Fitting an antibody to the helical surface of maize MZm3-3

A surface that mixes hydrocarbon with charged and polar groups poses a problem of desolvation: a binder must displace water from it and compensate each polar group that it buries. The largely helical site considered here, on the anther-specific protein MZm3-3 of Zea mays, was such a surface. The binder was an antibody Fv.

Target sequence: QQTCAGQLRGLAPCLRYSVPPLPGQVPPAPGPECCSALGAVSRDCACGTFSIINSLPAKCALPPVSCQ

Starting Fv: VH: EVQLLESGGGLVQPGGSLRLSCAASGFTFSTYDMSWVRQAPGKGLEWVSSIISILNIAYYADSVKGRFTISRDNSKNTLYLQMNSLRAEDTAVYYCARAEVDDGTDADAMDVWGQGTTVTVSS VL: QAVLTQPASLSASPGASASLTCTLRSGINVGGKNIYWYQQKPGSPPQYLLRYYSDSNKQQGSGVPSRFSGSKDASANAGILLISGLQSEDEADYYCMIEGLTDYVFGGGTKLTVL

The predicted pose of the binder on its target:
Amino acid sequence: QQTCAGQLRGLAPCLRYSVPPLPGQVPPAPGPECCSALGAVSRDCACGTFSIINSLPAKCALPPVSCQ
Amino acid sequence: EVQLLESGGGLVQPGGSLRLSCAASGFTFSTYDMSWVRQAPGKGLEWVSSIISILNIAYYADSVKGRFTISRDNSKNTLYLQMNSLRAEDTAVYYCARAEVDDGTDADAMDVWGQGTTVTVSS
Amino acid sequence: QAVLTQPASLSASPGASASLTCTLRSGINVGGKNIYWYQQKPGSPPQYLLRYYSDSNKQQGSGVPSRFSGSKDASANAGILLISGLQSEDEADYYCMIEGLTDYVFGGGTKLTVL
Repeated sequence: QQTCAGQLRGLAPCLRYSVPPLPGQVPPAPGPECCSALGAVSRDCACGTFSIINSLPAKCALPPVSCQ
Repeated sequence: EVQLLESGGGLVQPGGSLRLSCAASGFTFSTYDMSWVRQAPGKGLEWVSSIISILNIAYYADSVKGRFTISRDNSKNTLYLQMNSLRAEDTAVYYCARAEVDDGTDADAMDVWGQGTTVTVSS
Repeated sequence: QAVLTQPASLSASPGASASLTCTLRSGINVGGKNIYWYQQKPGSPPQYLLRYYSDSNKQQGSGVPSRFSGSKDASANAGILLISGLQSEDEADYYCMIEGLTDYVFGGGTKLTVL
């Protein structure tokens, strides 16, 4: 994808993992489709900084994004 | 019929603030990316800001970063532009535009435009 | 250096063709870009005309007559809007646009006069 909007639309499989936990429930771990999509987002596009990029990459064993 | 209607423009002094609204109808507002594009008197088109439908991520032109904030309220089918620290060069007609969301392509044509609302920043 | 350059004006006769150019700055290859075209008549908002990437990857805007078409001139590094069979109603300003990584960039616009 040559635009950030295109890359970030690819994160649709991740949306279900960003729901706040309910009492007595834990959000499921991200599936492989979500983790693959997170790994495809470029550093420049991830540096719009939103919680799904910061929290889910660690759950997918991806390196944290360092923004300038 | 797909319609976009801007409001909230007016005359404001430099350093002042305005909030623009864009009321949408005739389509499922929450699934579309939305943009603000402005046109200074006698000048061409200038993109200002966009908000994508997924995750509500916002992007801004360098000329407005830190001063303008785009937002949307999907329950009201309304797009907003909060404009702070206004300058004379912000004087323009402001259009809201709908961008078609297209899975698997990079194409984001601004396929529907509103009639615009005029912002004048002068002493 | 402007990202997109369009001539300020162009004149053509009714029934003739007009070829409007949108030249990309050195360092941006036209072959890798969607080129969008918009028409604006005085006192009105812009209207989407079409997008051109390649002959197999293009889009005509809703209700836009087929006499409007897009192409590219790789040697000039330019997108082209061709308007054939010019009518008086085609007199308008025409803007090209491309998408960058996080932005949209418009050309300065061409005023087409139909004489």

A script chose the mutations and applied them to the best design so far, termed the incumbent. All structures and binding changes came from computational prediction, and none was measured experimentally. The prefixes H: and L: mark the antibody's heavy and light chains, while target residues carry no prefix. Numbering runs sequentially along each chain.

The first mutation, H:L55F in CDR-H2, increased predicted affinity. The starting Fv could not be placed reliably on the target, whereas the variant adopted a defined pose with H:F55 against L11 and L15. Phenylalanine offers a broader nonpolar face than leucine and probably covered these helical side chains more fully. The variant became the incumbent.

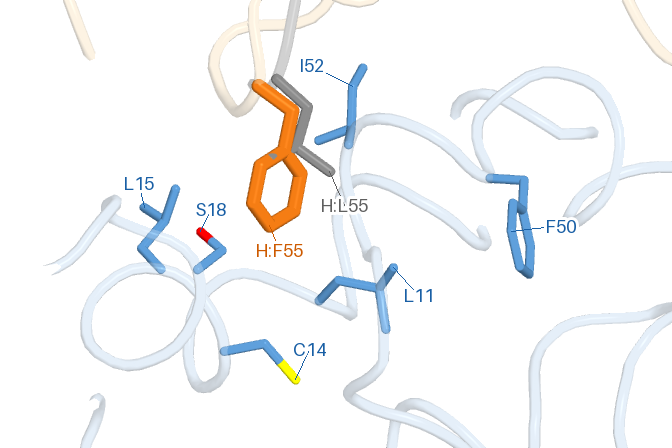
H:L55F is shown beside L11, C14, L15, S18, F50 and I52, with the old side chain in gray, the new one in orange and target residues in blue. Dashes in these pictures mark polar contacts in a single prediction; a bond that most other predictions lack is treated as absent in the text.

Combining H:F55Y with H:D108Y was computed to be unfavorable, and the pair was discarded. In the incumbent, H:F55 lay against L11 and L15, and H:D108 in CDR-H3 formed a salt bridge with R9; the variant had no dependable pose. A hydroxyl introduced among leucines and a charge withdrawn from an arginine were both plausible costs, but their effects could not be separated.

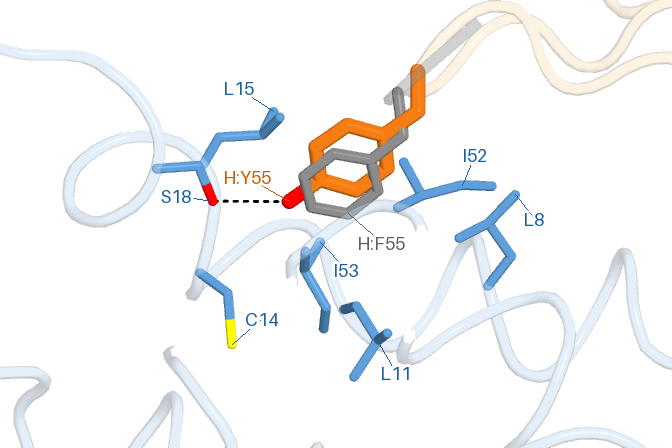
H:F55Y is shown with target residues L8, L11, C14, L15, S18, I52 and I53.

Computed binding also went down with H:I57L and H:T105Y, leaving the incumbent in place. H:I57 in CDR-H2 had rested on L8, T49 and I52, while H:T105 in CDR-H3 had made no persistent contact. The mutated complex could not be modelled with confidence. Leucine's different branching may have fitted poorly, or the bulky tyrosine may have disturbed its loop.

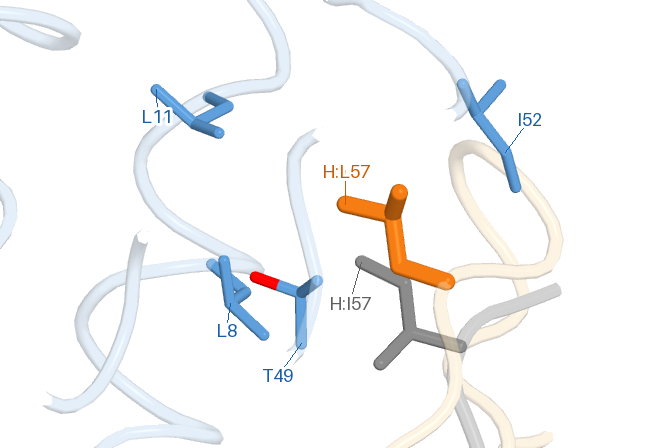
H:I57L is shown near target residues L8, L11, T49 and I52.

The variant carrying H:T31S and H:I52L was predicted to strengthen binding and was retained. Residue H:31, in CDR-H1, had no stable contact in either form. In CDR-H2, H:I52 had touched only A5, whereas H:L52 also reached L8. Moving the branch farther from the backbone probably extended the hydrophobic contact, although neither mutation was tested alone.

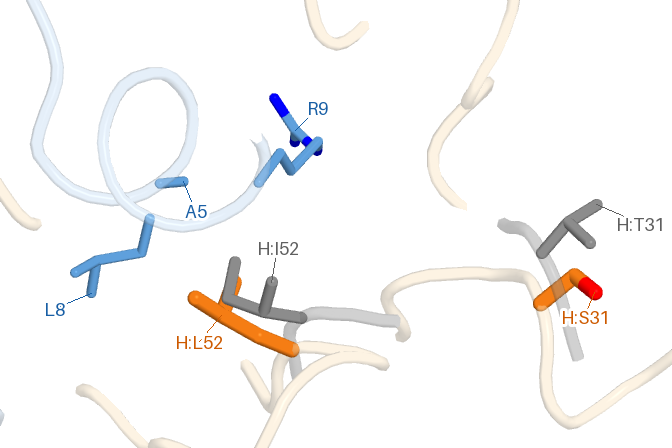
H:I52L and H:T31S are shown with target residues A5, L8 and R9.

With H:I57V and H:A99I, predicted affinity increased again, and both were carried forward. The smaller H:V57 kept the contact with L8 but gave up T49. In CDR-H3, H:I99 grazed R9, where alanine had made no lasting contact. Meanwhile H:D106 lost its hydrogen bonding to T3, including that to the backbone. These changes did not readily explain the gain.

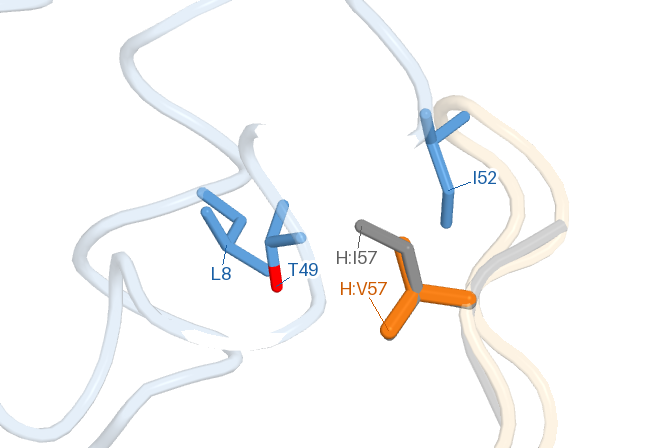
H:I57V is shown beside target residues L8, T49 and I52.

L:N57S in CDR-L2 left computed binding essentially unchanged and was not adopted. Neither side chain engaged the target. Elsewhere, H:V57 gained contact with F50, and H:D106 and L:E99 gained hydrogen bonds to Q1, while H:F55 parted from I53 and the salt bridge between H:D106 and R9 lapsed. These shifts may have offset one another or simply reflected variation in the modelled pose.

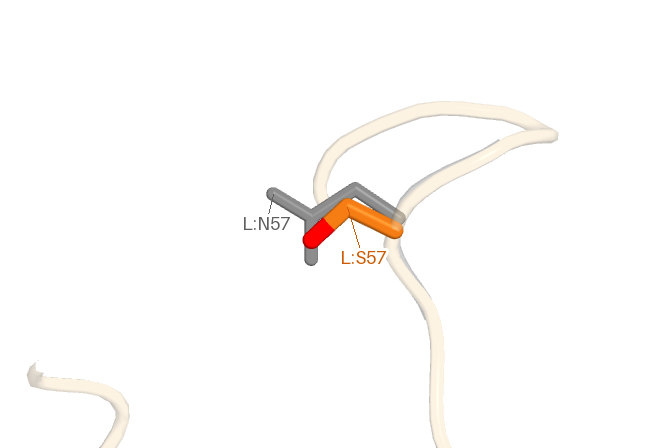
L:N57S is shown with no target residue near enough to draw.

Together, H:D33K, H:V57N and H:D108Y caused a large decrease in predicted affinity and were rejected. H:D33 in CDR-H1 and H:D108 had both formed salt bridges with R9, and H:V57 had lain against L8. No reliable pose remained. Reversing one charge and removing the other probably made the site inhospitable to arginine, while asparagine put a polar amide where a nonpolar contact had been. The share of each mutation was unresolved.

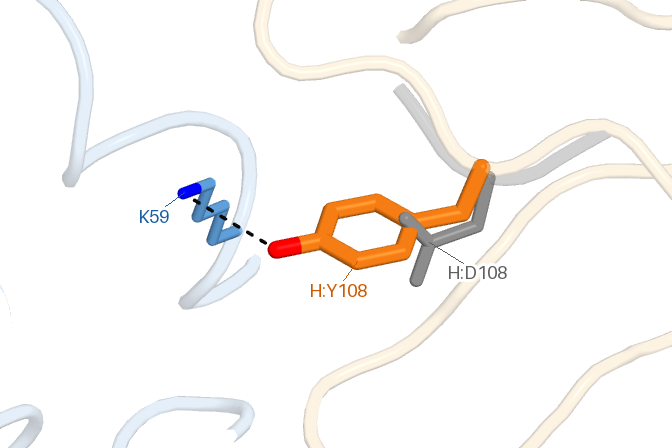
H:D108Y is shown near target residue K59, with the previous binder superimposed on the new pose.

H:E100L in CDR-H3 was computed to be about neutral, so the incumbent stood. Neither glutamate nor leucine made a sustained contact, which may explain why removing this charge mattered little. L:N34 and L:E99 acquired hydrogen bonds to Q1, and H:I54 lost contact with A12.

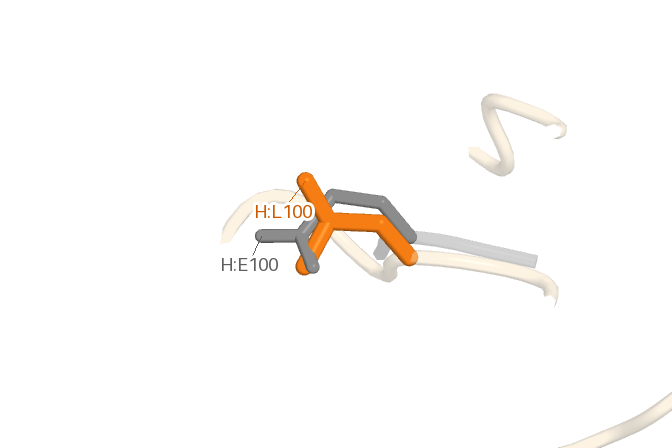
H:E100L is shown without target residues, as none lay close by.

When H:E100L was combined with H:A58P and L:Y53K, computed binding went up slightly, and all three entered the incumbent. H:P58 in CDR-H2 brushed I52, which alanine had not engaged. Positions H:100 and L:53, the latter in CDR-L2, remained without stable contacts, and H:I54 lost those with A12 and L15. Proline may have stiffened the loop usefully, but the small gain could not be assigned to it.

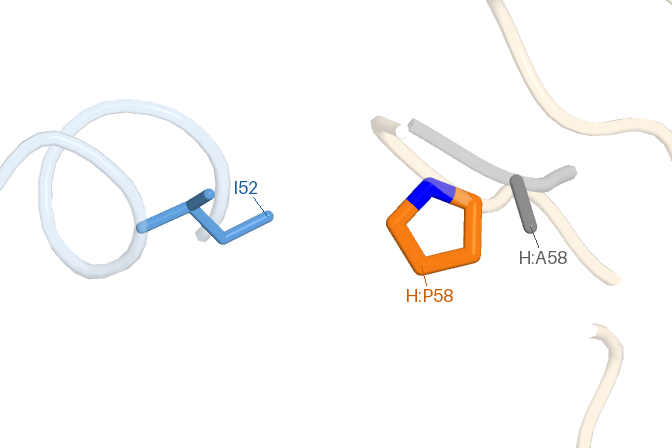
H:A58P is shown next to target residue I52.

The reversion H:F55L was predicted to weaken binding. Phenylalanine had spanned L11, C14, L15 and I53, whereas leucine reached only L15 and I53. H:I54 shifted from R9 to A12 and L15, H:Y59 met C4, and L:L101 lost D44. This single mutation agreed with the first variant in suggesting that the ring's wider coverage mattered, and H:F55 was kept.

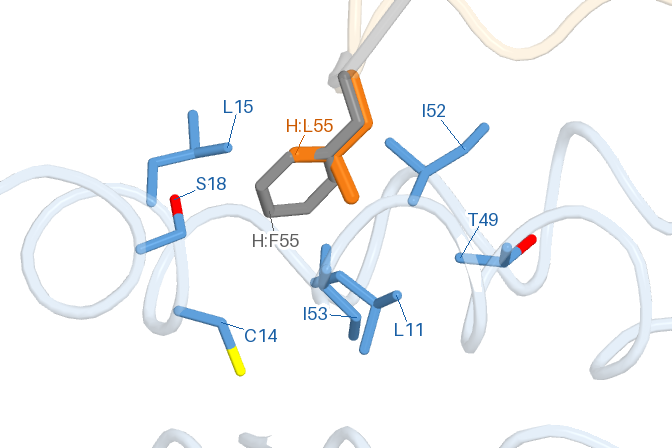
H:F55L is shown among target residues L11, C14, L15, S18, T49, I52 and I53.

Predicted affinity decreased with H:L52I and H:D106W, and neither was retained. Isoleucine at H:52 this time touched both A5 and L8, as leucine did, weakening the earlier argument from reach. In CDR-H3, H:W106 lay against Q2, G6 and R9 in place of the aspartate's salt bridge to R9. H:I54 again moved from R9 to A12 and L15, and H:Y59 gained L8. The indole may have been a poor exchange for a charge near arginine, though the change at H:52 could also have contributed.

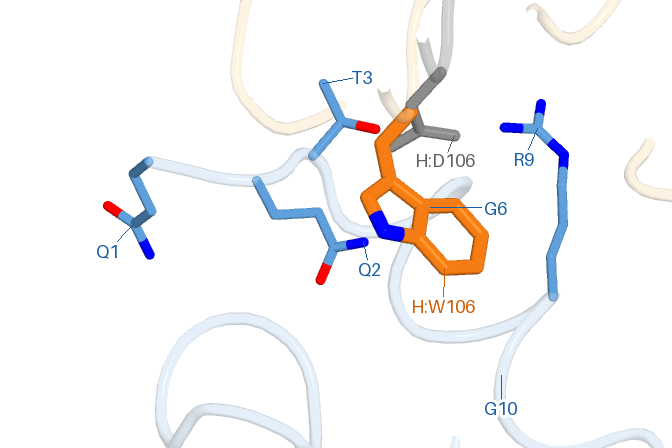
H:D106W is shown with target residues Q1, Q2, T3, G6, R9 and G10.

L:N34H in CDR-L1 made no appreciable difference to predicted affinity and was set aside. Neither residue held a contact with the target. H:I54 regained A12 and L15, and H:F55 reached S18, while H:D106 lost its salt bridge to R9. As with L:N57S, that bridge disappeared without a net penalty, suggesting that it was not indispensable.

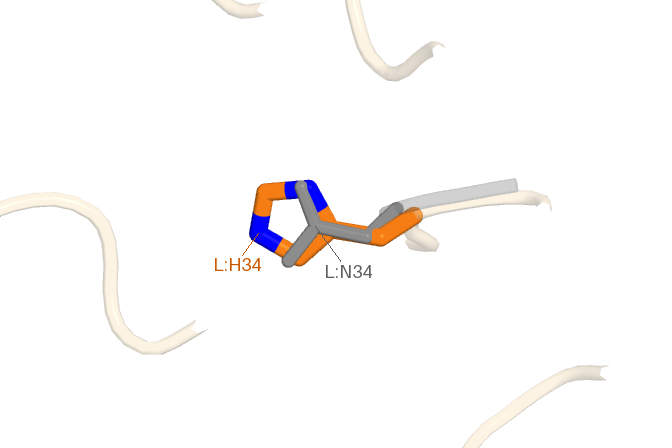
L:N34H is shown with no target residue within drawing range.

The combination of H:P58A, H:D103T and L:Y104L was computed to be unfavorable and was dropped. Alanine lost proline's marginal contact with I52, while H:103 in CDR-H3 and L:104 in CDR-L3 had no steady partner before or after. H:I54 exchanged L8 and R9 for A12 and L15, H:V57 lost I52, and H:Y59 gained C4. This was consistent with proline positioning CDR-H2, but indirect effects of the other mutations were not excluded.

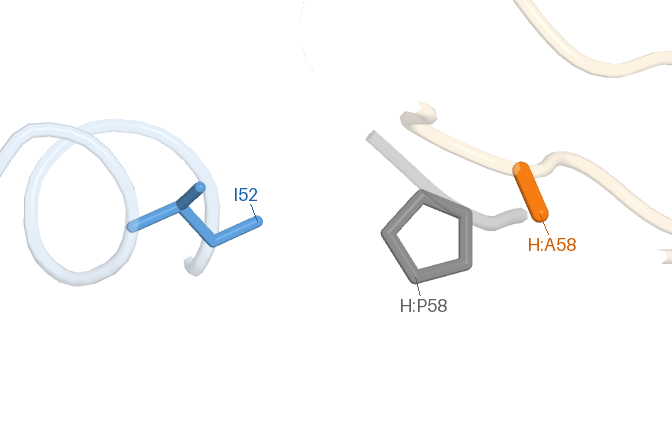
H:P58A is shown beside target residue I52.

Computed binding went down with H:V57T, L:E99L and L:L101F, and the incumbent was kept. H:V57 had contacted L8, T49 and I52, whereas threonine retained only L8. In CDR-L3, L:L99 still touched T3, and L:F101 preserved both the backbone hydrogen bond with C4 and the contacts with C4, D44 and C45. Elsewhere, H:F55 gained T49 and I52, H:Y59 gained C4, and H:D106 lost its salt bridge. A hydroxyl at a largely nonpolar contact was a plausible cause, although it was not isolated.

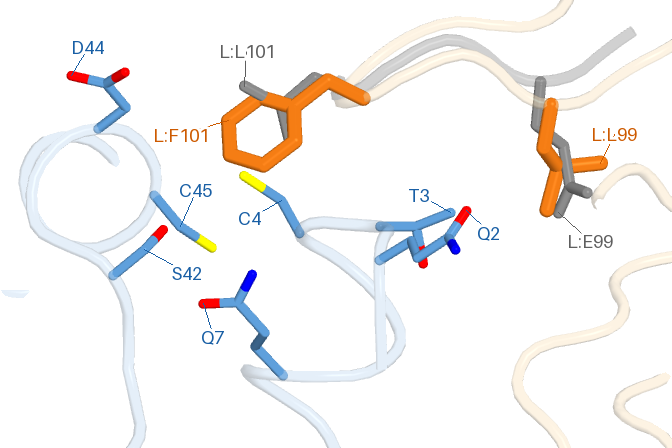
L:L101F and L:E99L are shown with target residues Q2, T3, C4, Q7, S42, D44 and C45.

The best design overall carried H:T31S, H:I52L, H:L55F, H:I57V, H:A58P, H:A99I, H:E100L and L:Y53K. Its predicted binding was far better than that of the starting Fv, and its interface was modelled with moderate confidence.

Final Fv: VH: EVQLLESGGGLVQPGGSLRLSCAASGFTFSSYDMSWVRQAPGKGLEWVSSILSIFNVPYYADSVKGRFTISRDNSKNTLYLQMNSLRAEDTAVYYCARILVDDGTDADAMDVWGQGTTVTVSS VL: QAVLTQPASLSASPGASASLTCTLRSGINVGGKNIYWYQQKPGSPPQYLLRYKSDSNKQQGSGVPSRFSGSKDASANAGILLISGLQSEDEADYYCMIEGLTDYVFGGGTKLTVL

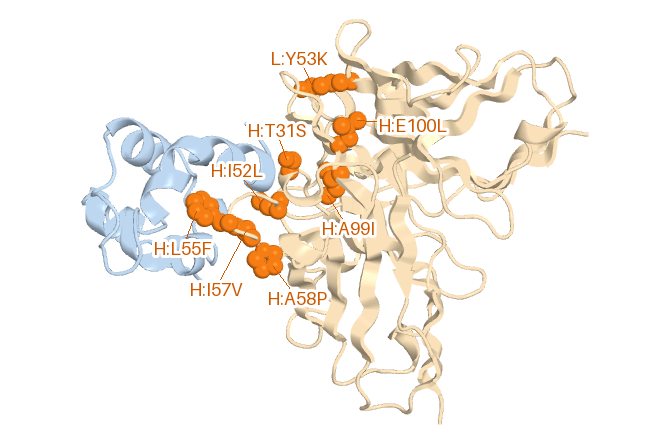
The final complex is shown with the target in pale blue, the binder in pale orange and side chains that differ from the start as orange spheres.

The predictions favored a hydrophobic CDR-H2 laid across the target's helices. The best-supported preference was for phenylalanine over leucine at H:55, covering L11, C14, L15 and I53. Around it, aliphatic H:L52, H:I54 and H:V57 converged on L8, perhaps aided by H:P58, although the choices at H:52, H:57 and H:58 were tested only in combinations. The predictions also favored acidic partners for R9, supplied by H:D33, H:D108 and, less consistently, H:D106, with H:V101 resting against the arginine. CDR-L3 completed the interface, with L:E99 at T3, L:T102 at C4, and L:L101 pairing with the backbone of C4 while touching D44 and C45.

Variants were disfavored when they included a polar side chain at H:55 or H:57, or replaced the aspartates around R9 with aromatic or basic residues. Single mutations outside the contact surface brought no predicted benefit, even when new contacts appeared elsewhere.